Interviewer: What surface of the target does this binder cover?

Designer: The target is a protein adenylyltransferase, possibly just one domain of it. The binder, a nanobody, covers a largely hydrophobic patch formed by helices, a strand and nearby loops, with charged residues alongside. All structures and binding outcomes here are computed predictions, not measurements.

Interviewer: The target sequence is: MDALSLLREHEPELKKRFSVAKIGIFGSFSRREERLDSDVDILVTFQEGKKTFDNFMGTKFYLEDLFQRKVDLVTDAALKPLIREPILQEVVYA

The starting binder is: QVQLVETGGGLVQPGGSLRLSCTASGFSISNHSLHWVRQAPGKGLEWLSGIVGDFDEEFYADSVKGRFTISRDNAKNTLYLQMNSLQPDDTAVYFCAKLNYYGSRGRFDYWGQGTQVTVSS

Computed backbone of the complex, before any changes:
Amino acid sequence: MDALSLLREHEPELKKRFSVAKIGIFGSFSRREERLDSDVDILVTFQEGKKTFDNFMGTKFYLEDLFQRKVDLVTDAALKPLIREPILQEVVYA
Amino acid sequence: QVQLVETGGGLVQPGGSLRLSCTASGFSISNHSLHWVRQAPGKGLEWLSGIVGDFDEEFYADSVKGRFTISRDNAKNTLYLQMNSLQPDDTAVYFCAKLNYYGSRGRFDYWGQGTQVTVSS
């Protein structure tokens, strides 16, 4: 599975349906070290005022259906200090 | 057997604070979608806040944003709601609930018994 290519193909729908502003892949899929059972790590930013439970869970379920595996969806605000910079340096945006 | 038990309610004066706890048994709260919901006298259920995912993403209703803070302690298997600047309109029974998804549809399958919060001078 080419997760980045799938993400880029579907980014317009995510922006339209769930008010996504930016979205990217990090973790094993961004490093191409994923196993067959690896979760997909996704960093998302929503448009101003649009980080809602419905938009967050909608994005998560859409991507899980797209990737046919669990998605660990996270926003910038939820990144803990110790992991923030490594993740931001690793992420590949759609 | 899944069980949720709320504690920490009580009588408080306007402007005061309370911290609610919800202790879970029969499952680990980590990686689950956990929420606070309240019911004021004579009213329907009002969703207040939720915490989801491995990174503890937090969500709040506009009515409580800035005053209430959701958190959880996975080691104690306990969900919290810190409530500040309480007003009489916050008087309600407060429930914690576990949201499960069936496809894209969410349903609150497990509820606590609730804890009463009364804000009155």
């Amino acid at each position: 599975m080419d997760a980045l290519s799938l993400l880029r193909e579907h980014e317009p729908e995510l922006k339209k349906r769930f008010s996504v502003a930016k979205i990217g892949i990090f973790g094993s899929f961004s490093r191409r070290e994923e196993r067959l059972d690896s979760d997909v790590d996704i960093l998302v930013t929503f448009q101003e005022g649009k980080k809602t439970f419905d938009n967050f869970m909608g994005t998560k379920f859409y991507l899980e259906d797209l990737f046919q595996r669990k998605v660990d969806l996270v926003t910038d605000a939820a990144l803990k200090p110790l992991i923030r910079e490594p993740i931001l340096q690793e992420v590949v945006y759609a | 057997q899944v069980q949720l038990v709320e504690t920490g309610g009580g009588l408080v004066q306007p402007g005061g604070s309370l911290r609610l706890s919800c202790t879970a048994s029969g499952f680990s709260i980590s990686n689950h979608s956990l929420h606070w919901v309240r019911q004021a006298p004579g009213k329907g259920l009002e969703w207040l806040s939720g915490i989801v995912g491995d990174f503890d993403e937090e969500f709040y209703a506009d009515s409580v944003k800035g005053r209430f803070t959701i958190s959880r302690d996975n080691a104690k298997n306990t969900l919290y709601l810190q409530m500040n600047s309480l007003q009489p309109d916050d008087t309600a029974v407060y429930f914690c609930a576990k949201l499960n998804y069936y496809g894209s549809r969410g349903r609150f399958d497990y509820w606590g018994q609730g804890t009463q919060v009364t804000v009155s001078s």

Numbering runs sequentially along each chain, following no antibody scheme. What touches what at the start?

Designer: The binder's H35 in CDR1 and L99 and Y101 in CDR3 gather around target F53. In CDR2, V52, F55, E57 and F59 all meet the target. Each new design is made from and compared with the incumbent, the best so far.

Interviewer: Does the binder change F59Y improve affinity?

Designer: No, predicted affinity drops sharply. F59 rests against target K51, T52, F53 and F56, and with tyrosine no reliable pose emerges. The added hydroxyl may be hard to accommodate there.

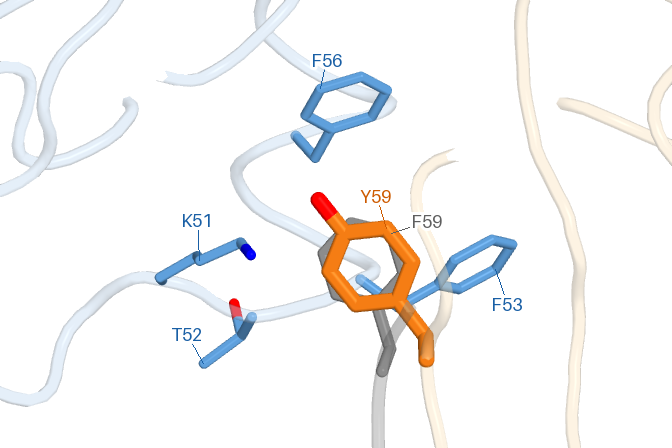
F59Y, with the old side chain gray, the new one orange, and target K51, T52, F53 and F56 blue. The close-ups each come from a single predicted structure, whose polar contacts are dashed; the text counts only contacts that most of the models share.

Interviewer: Does F55I compromise binding relative to the incumbent?

Designer: Yes, modelled binding weakens. F55 lies against the target's hydrophobic V74, L79 and I83. The isoleucine design cannot be placed with confidence, but a smaller, branched side chain plausibly covers that patch less well.

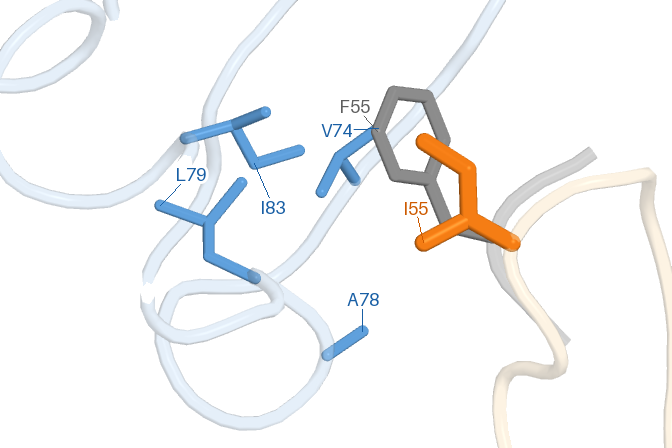
F55I beside target V74, A78, L79 and I83.

Interviewer: Is complex formation favoured or disfavoured by G103D?

Designer: Disfavoured, in the prediction. G103 in CDR3 only grazes target F61, and the new design has no dependable pose. That faint contact explains little; perhaps the loop needs glycine's flexibility.

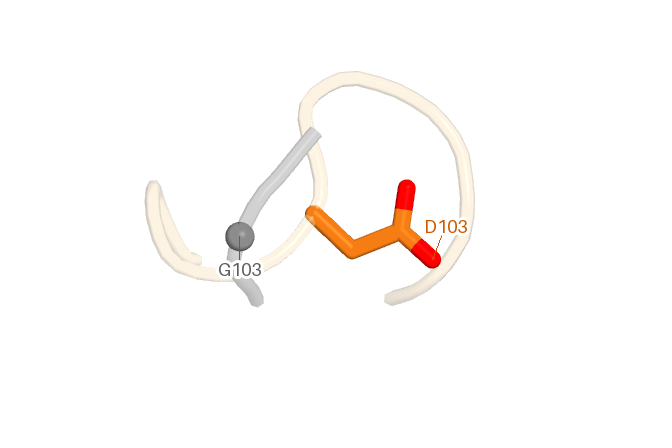
G103D, with no target residue close enough to draw.

Interviewer: Do E57F and S104I together improve affinity?

Designer: No, computed affinity falls steeply. E57 forms a salt bridge with target K51 and hydrogen bonds with T75, which a phenylalanine side chain cannot make. Binder S104 merely brushes target F61. The new pose is uncertain, and this pair cannot apportion the blame.

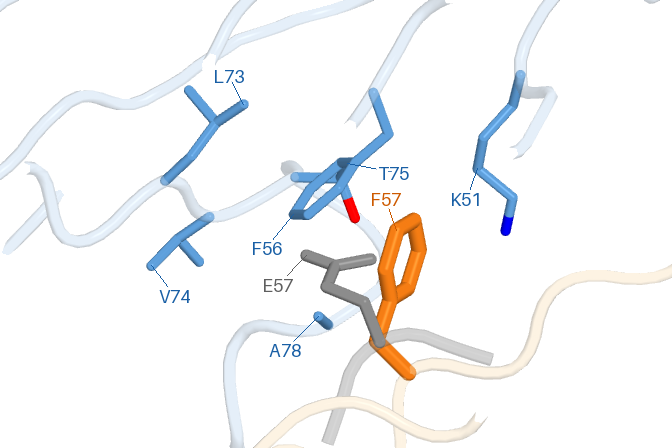
E57F among target K51, F56, V74, T75 and A78.

Interviewer: Does E57Y on its own compromise binding?

Designer: Yes, predicted binding suffers badly, and no convincing complex forms. Tyrosine can hydrogen bond, but it is bulky and uncharged, which probably suits the site between target K51 and T75 poorly.

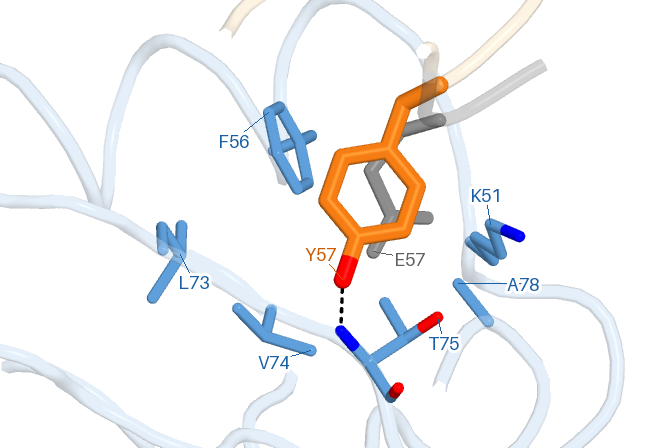
E57Y among target K51, F56, V74, T75 and A78.

Interviewer: Does V52Q favour or disfavour the complex?

Designer: Neither; predicted binding is about level. Valine touches target F56, whereas glutamine meets F53 and M57, and binder F55 loses target L79. The exchanges may cancel out. The starting design remains the incumbent.

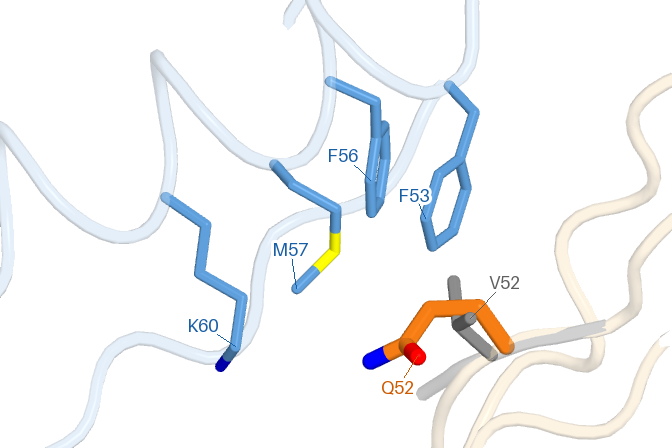
V52Q near target F53, F56, M57 and K60.

Interviewer: Does E57D raise affinity?

Designer: Yes, predicted affinity rises greatly, and this becomes the incumbent. Aspartate keeps the salt bridge to target K51, the hydrogen bonds to T75, including its backbone, and contact with F56 and A78. It gives up V74, while binder F55 loses target L79. Those contacts don't explain the gain, though a shorter acid may hold the same partners with less flexibility to surrender.

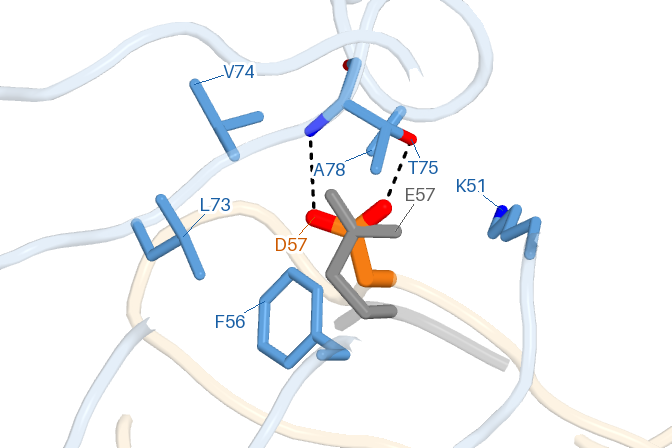
E57D among target K51, F56, V74, T75 and A78.

Interviewer: With D57 in place, does F55L compromise binding?

Designer: Yes, the predicted loss is large. In the incumbent, F55 nestles against target F26, V74 and I83. Leucine keeps V74 and I83 but misses F26, suggesting that the ring's reach or aromatic character matters.

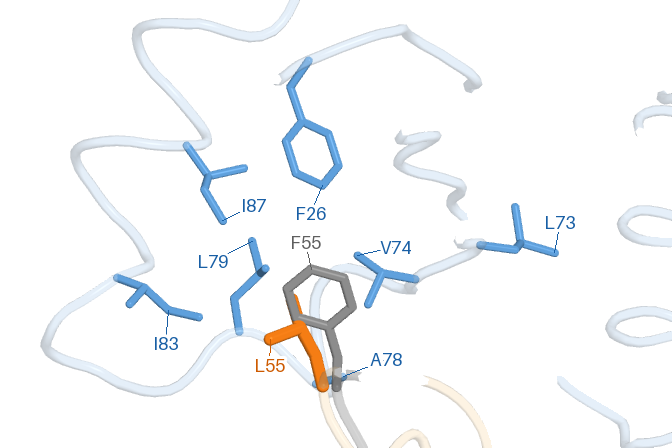
F55L beside target F26, V74, L79 and I83.

Interviewer: Is the complex favoured or disfavoured by F59W with S104Y?

Designer: Strongly disfavoured, as modelled. Beforehand, F59 fits against target K51, T52, F53 and F56, and binder S104 leans on target F61. Afterwards there is no trustworthy pose. Either larger side chain could crowd its site.

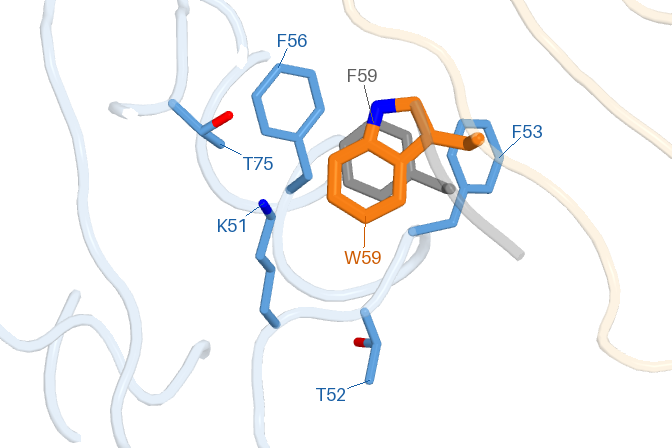
F59W beside target K51, T52, F53 and F56.

Interviewer: Do S33N and S104K improve affinity?

Designer: Yes, expected affinity improves, and both join D57 in the incumbent. K104 maintains contact with target F61 and adds a salt bridge to D65. Binder position 33 trades a glancing touch on target F53 for one on M57, and binder D54 gains a salt bridge to target K70. Lysine's long chain and positive tip seem suited to a ring beside an acid, but neither change is tested alone.

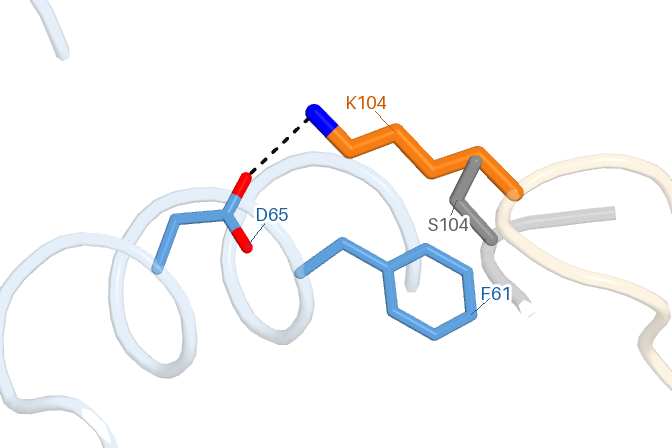
S104K by target F61 and D65, with the old binder laid onto the new pose.

Interviewer: Does F55L compromise binding in this new background?

Designer: Yes, computed binding is weaker. Leucine again retains target V74 and I83 and loses F26, and binder D54 no longer pairs with target K70. Being hydrophobic is apparently not enough at position 55.

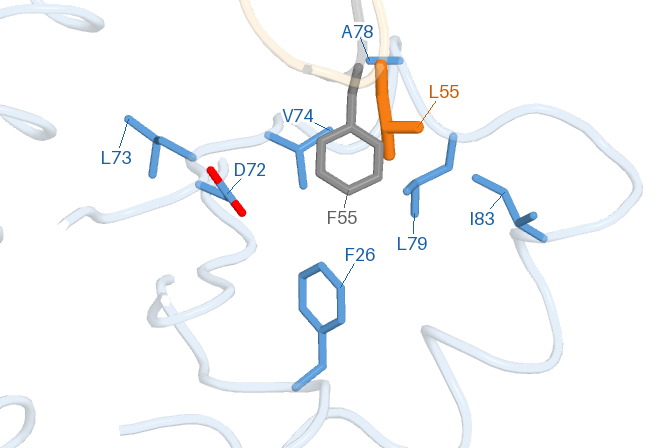
F55L beside target F26, D72, V74 and I83.

Interviewer: Do N33Q and Y101E favour or disfavour complex formation?

Designer: They heavily disfavour it in the prediction. Y101 lies across target F53, M57 and F61, whereas glutamate sits near target E64, where repulsion is likely. Binder K104 loses target F61 and D65, and binder E58 loses a backbone hydrogen bond to target K51. Q33 settles against target M57 and binder F55 regains target L79, evidently without compensating.

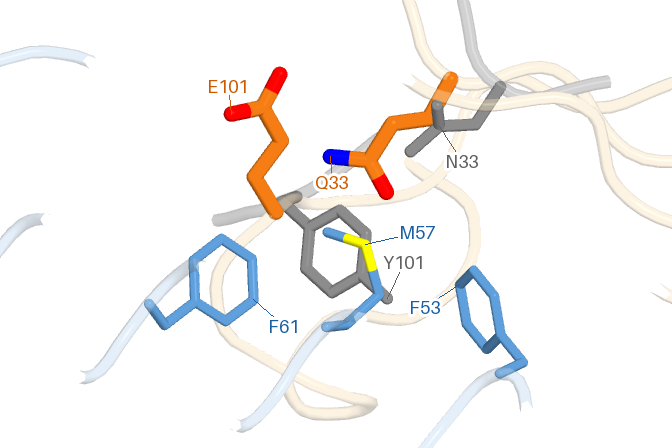
Y101E and N33Q near target F53, M57 and F61.

Interviewer: Does Y101E alone improve affinity?

Designer: No, predicted affinity drops, though less than with the pair. Of tyrosine's target partners, glutamate only skims F61, and the bridge from binder K104 to target D65 disappears. A small acid seems a poor cover for this hydrophobic helix face.

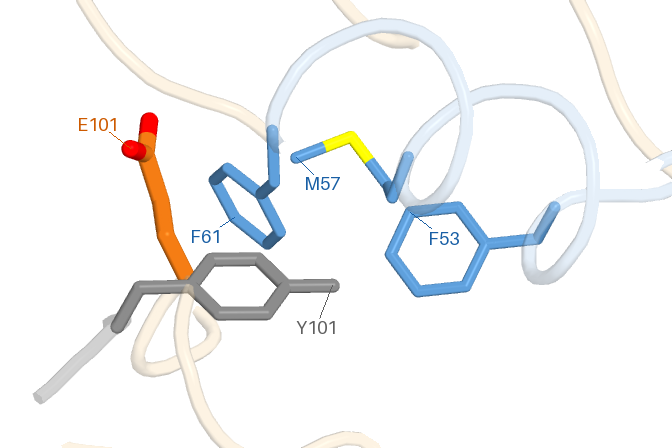
Y101E near target F53, M57 and F61.

Interviewer: Does the opposite charge, Y101R, compromise binding?

Designer: Yes, modelled binding is far weaker. Arginine finds no lasting hold on the target, and binder K104 loses target F61 and D65. With both charges faring poorly, the ring is probably what counts, and it may also help position K104.

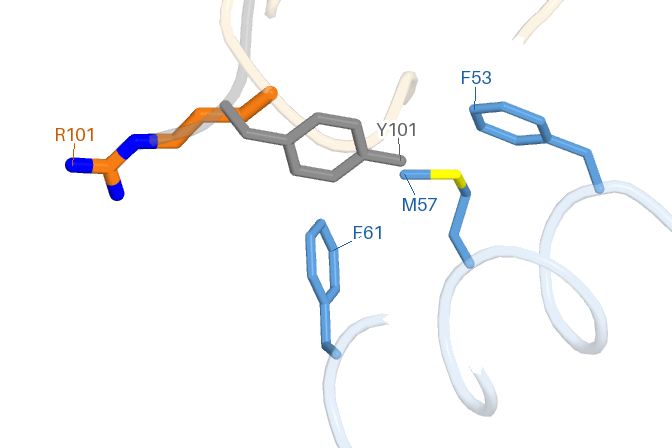
Y101R near target F53, M57 and F61.

Interviewer: Is association favoured or disfavoured by D54E with L99A?

Designer: Disfavoured, by prediction. E54 loses the bridge to target K70 and lies against the similarly charged D72. Alanine falls short of target F53, which leucine reaches, and binder K104 comes away from target F61 and D65. Either change could be responsible.

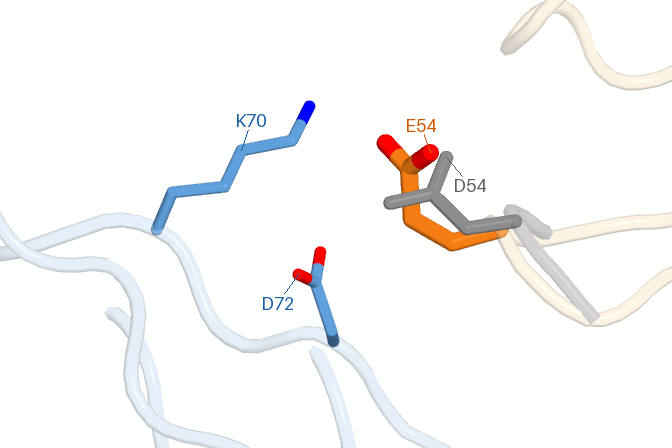
D54E beside target K70 and D72.

Interviewer: Do F55I and L99R increase affinity?

Designer: No, computed affinity plunges, and the binder's placement becomes uncertain. The pair removes the ring that meets target F26, V74 and I83, and puts a charge where leucine meets target F53. Both could plausibly hurt, and F55I alone does so in the starting design.

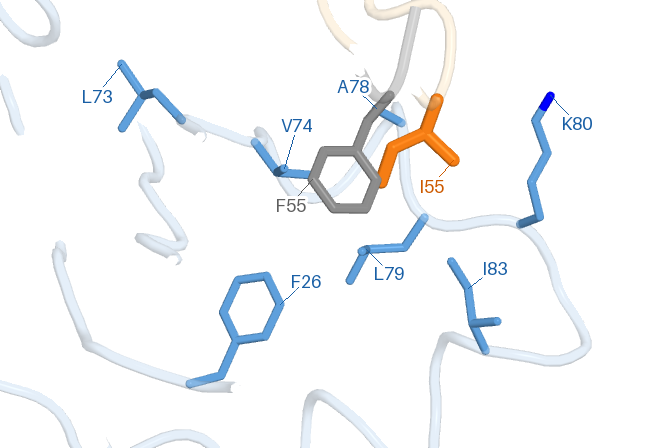
F55I beside target F26, V74, L79 and I83.

Interviewer: Do D54E and D57M compromise binding?

Designer: Yes, severely, according to the prediction. Methionine touches target F56, V74 and A78 but lacks aspartate's salt bridge to K51 and hydrogen bonds to T75. E54 loses target K70, while binder V52 and F55 lose target F56 and F26 respectively. The missing polar anchor is a likely cause, although the pair alone cannot establish that.

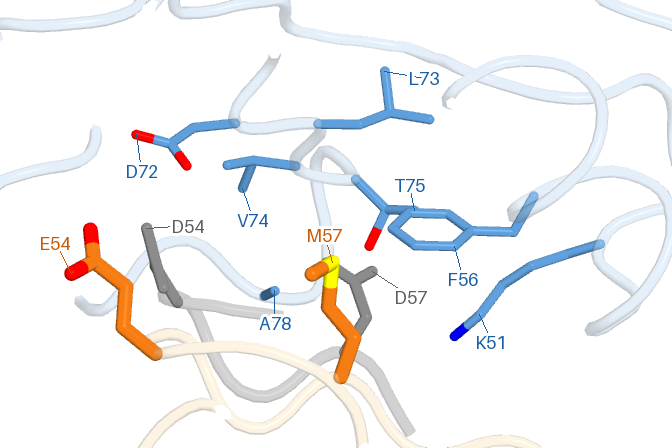
D57M and D54E among target K51, F56, D72 and T75.

Interviewer: Does D54E by itself favour or disfavour the complex?

Designer: Neither; predicted binding is about the same, so the incumbent keeps D54. Glutamate gives up the bridge to target K70 and rests against D72, which is near either acid. That bridge therefore seems dispensable, pointing to L99A and D57M as the main liabilities in their pairs.

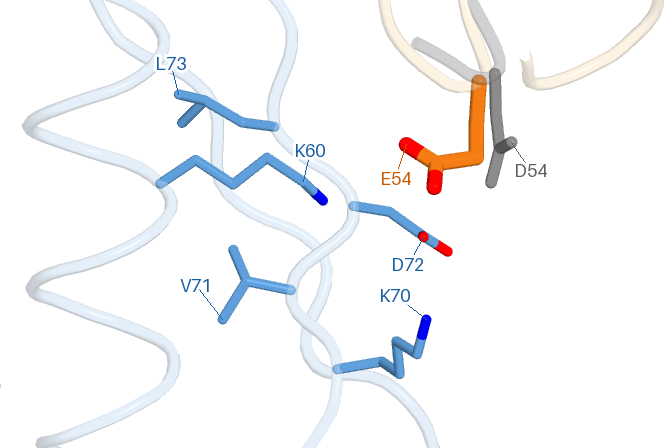
D54E near target K60, K70 and D72.

Interviewer: Does G106V improve affinity?

Designer: No, expected affinity drops. Neither residue at this CDR3 position touches the target consistently, so contacts offer no explanation. Valine may restrict a loop shape that glycine allows.

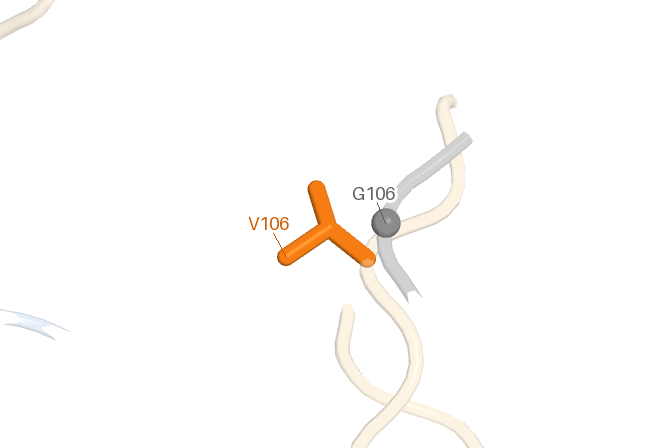
G106V, with no target residue close enough to draw.

Interviewer: Which design is best overall?

Designer: The one carrying S33N, E57D and S104K. It is predicted to bind far better than the start, with moderate confidence in its interface. Its sequence is: QVQLVETGGGLVQPGGSLRLSCTASGFSISNHNLHWVRQAPGKGLEWLSGIVGDFDDEFYADSVKGRFTISRDNAKNTLYLQMNSLQPDDTAVYFCAKLNYYGKRGRFDYWGQGTQVTVSS

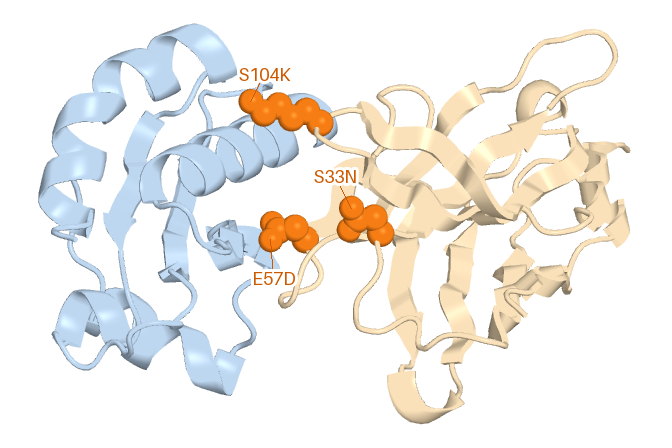
The whole final complex, with the target pale blue, the binder pale orange, and the changed side chains N33, D57 and K104 as orange spheres.

Interviewer: What does this target want from a binder?

Designer: The predictions favour aromatic cover for its hydrophobic surface, with well-placed charges alongside. That means binder F55 against target F26, V74 and I83; binder F59 against target F53 and F56; and binder Y101 across target F53, M57 and F61. The binder's H35, V52 and L99 complete the cluster around target F53, with leucine's bulk apparently useful.

For charges, they favour a short acid at binder position 57, engaging target K51 and T75. Lysine at 104, reaching target D65, is supported only in company with N33. Binder positions 52 and 54 tolerate glutamine and glutamate respectively.

In the binder, the predictions argue against leucine or isoleucine at 55, large uncharged residues at 57, even an added hydroxyl at 59, and either charge at 101. They also favour keeping the glycines at 103 and 106, however little those touch the target.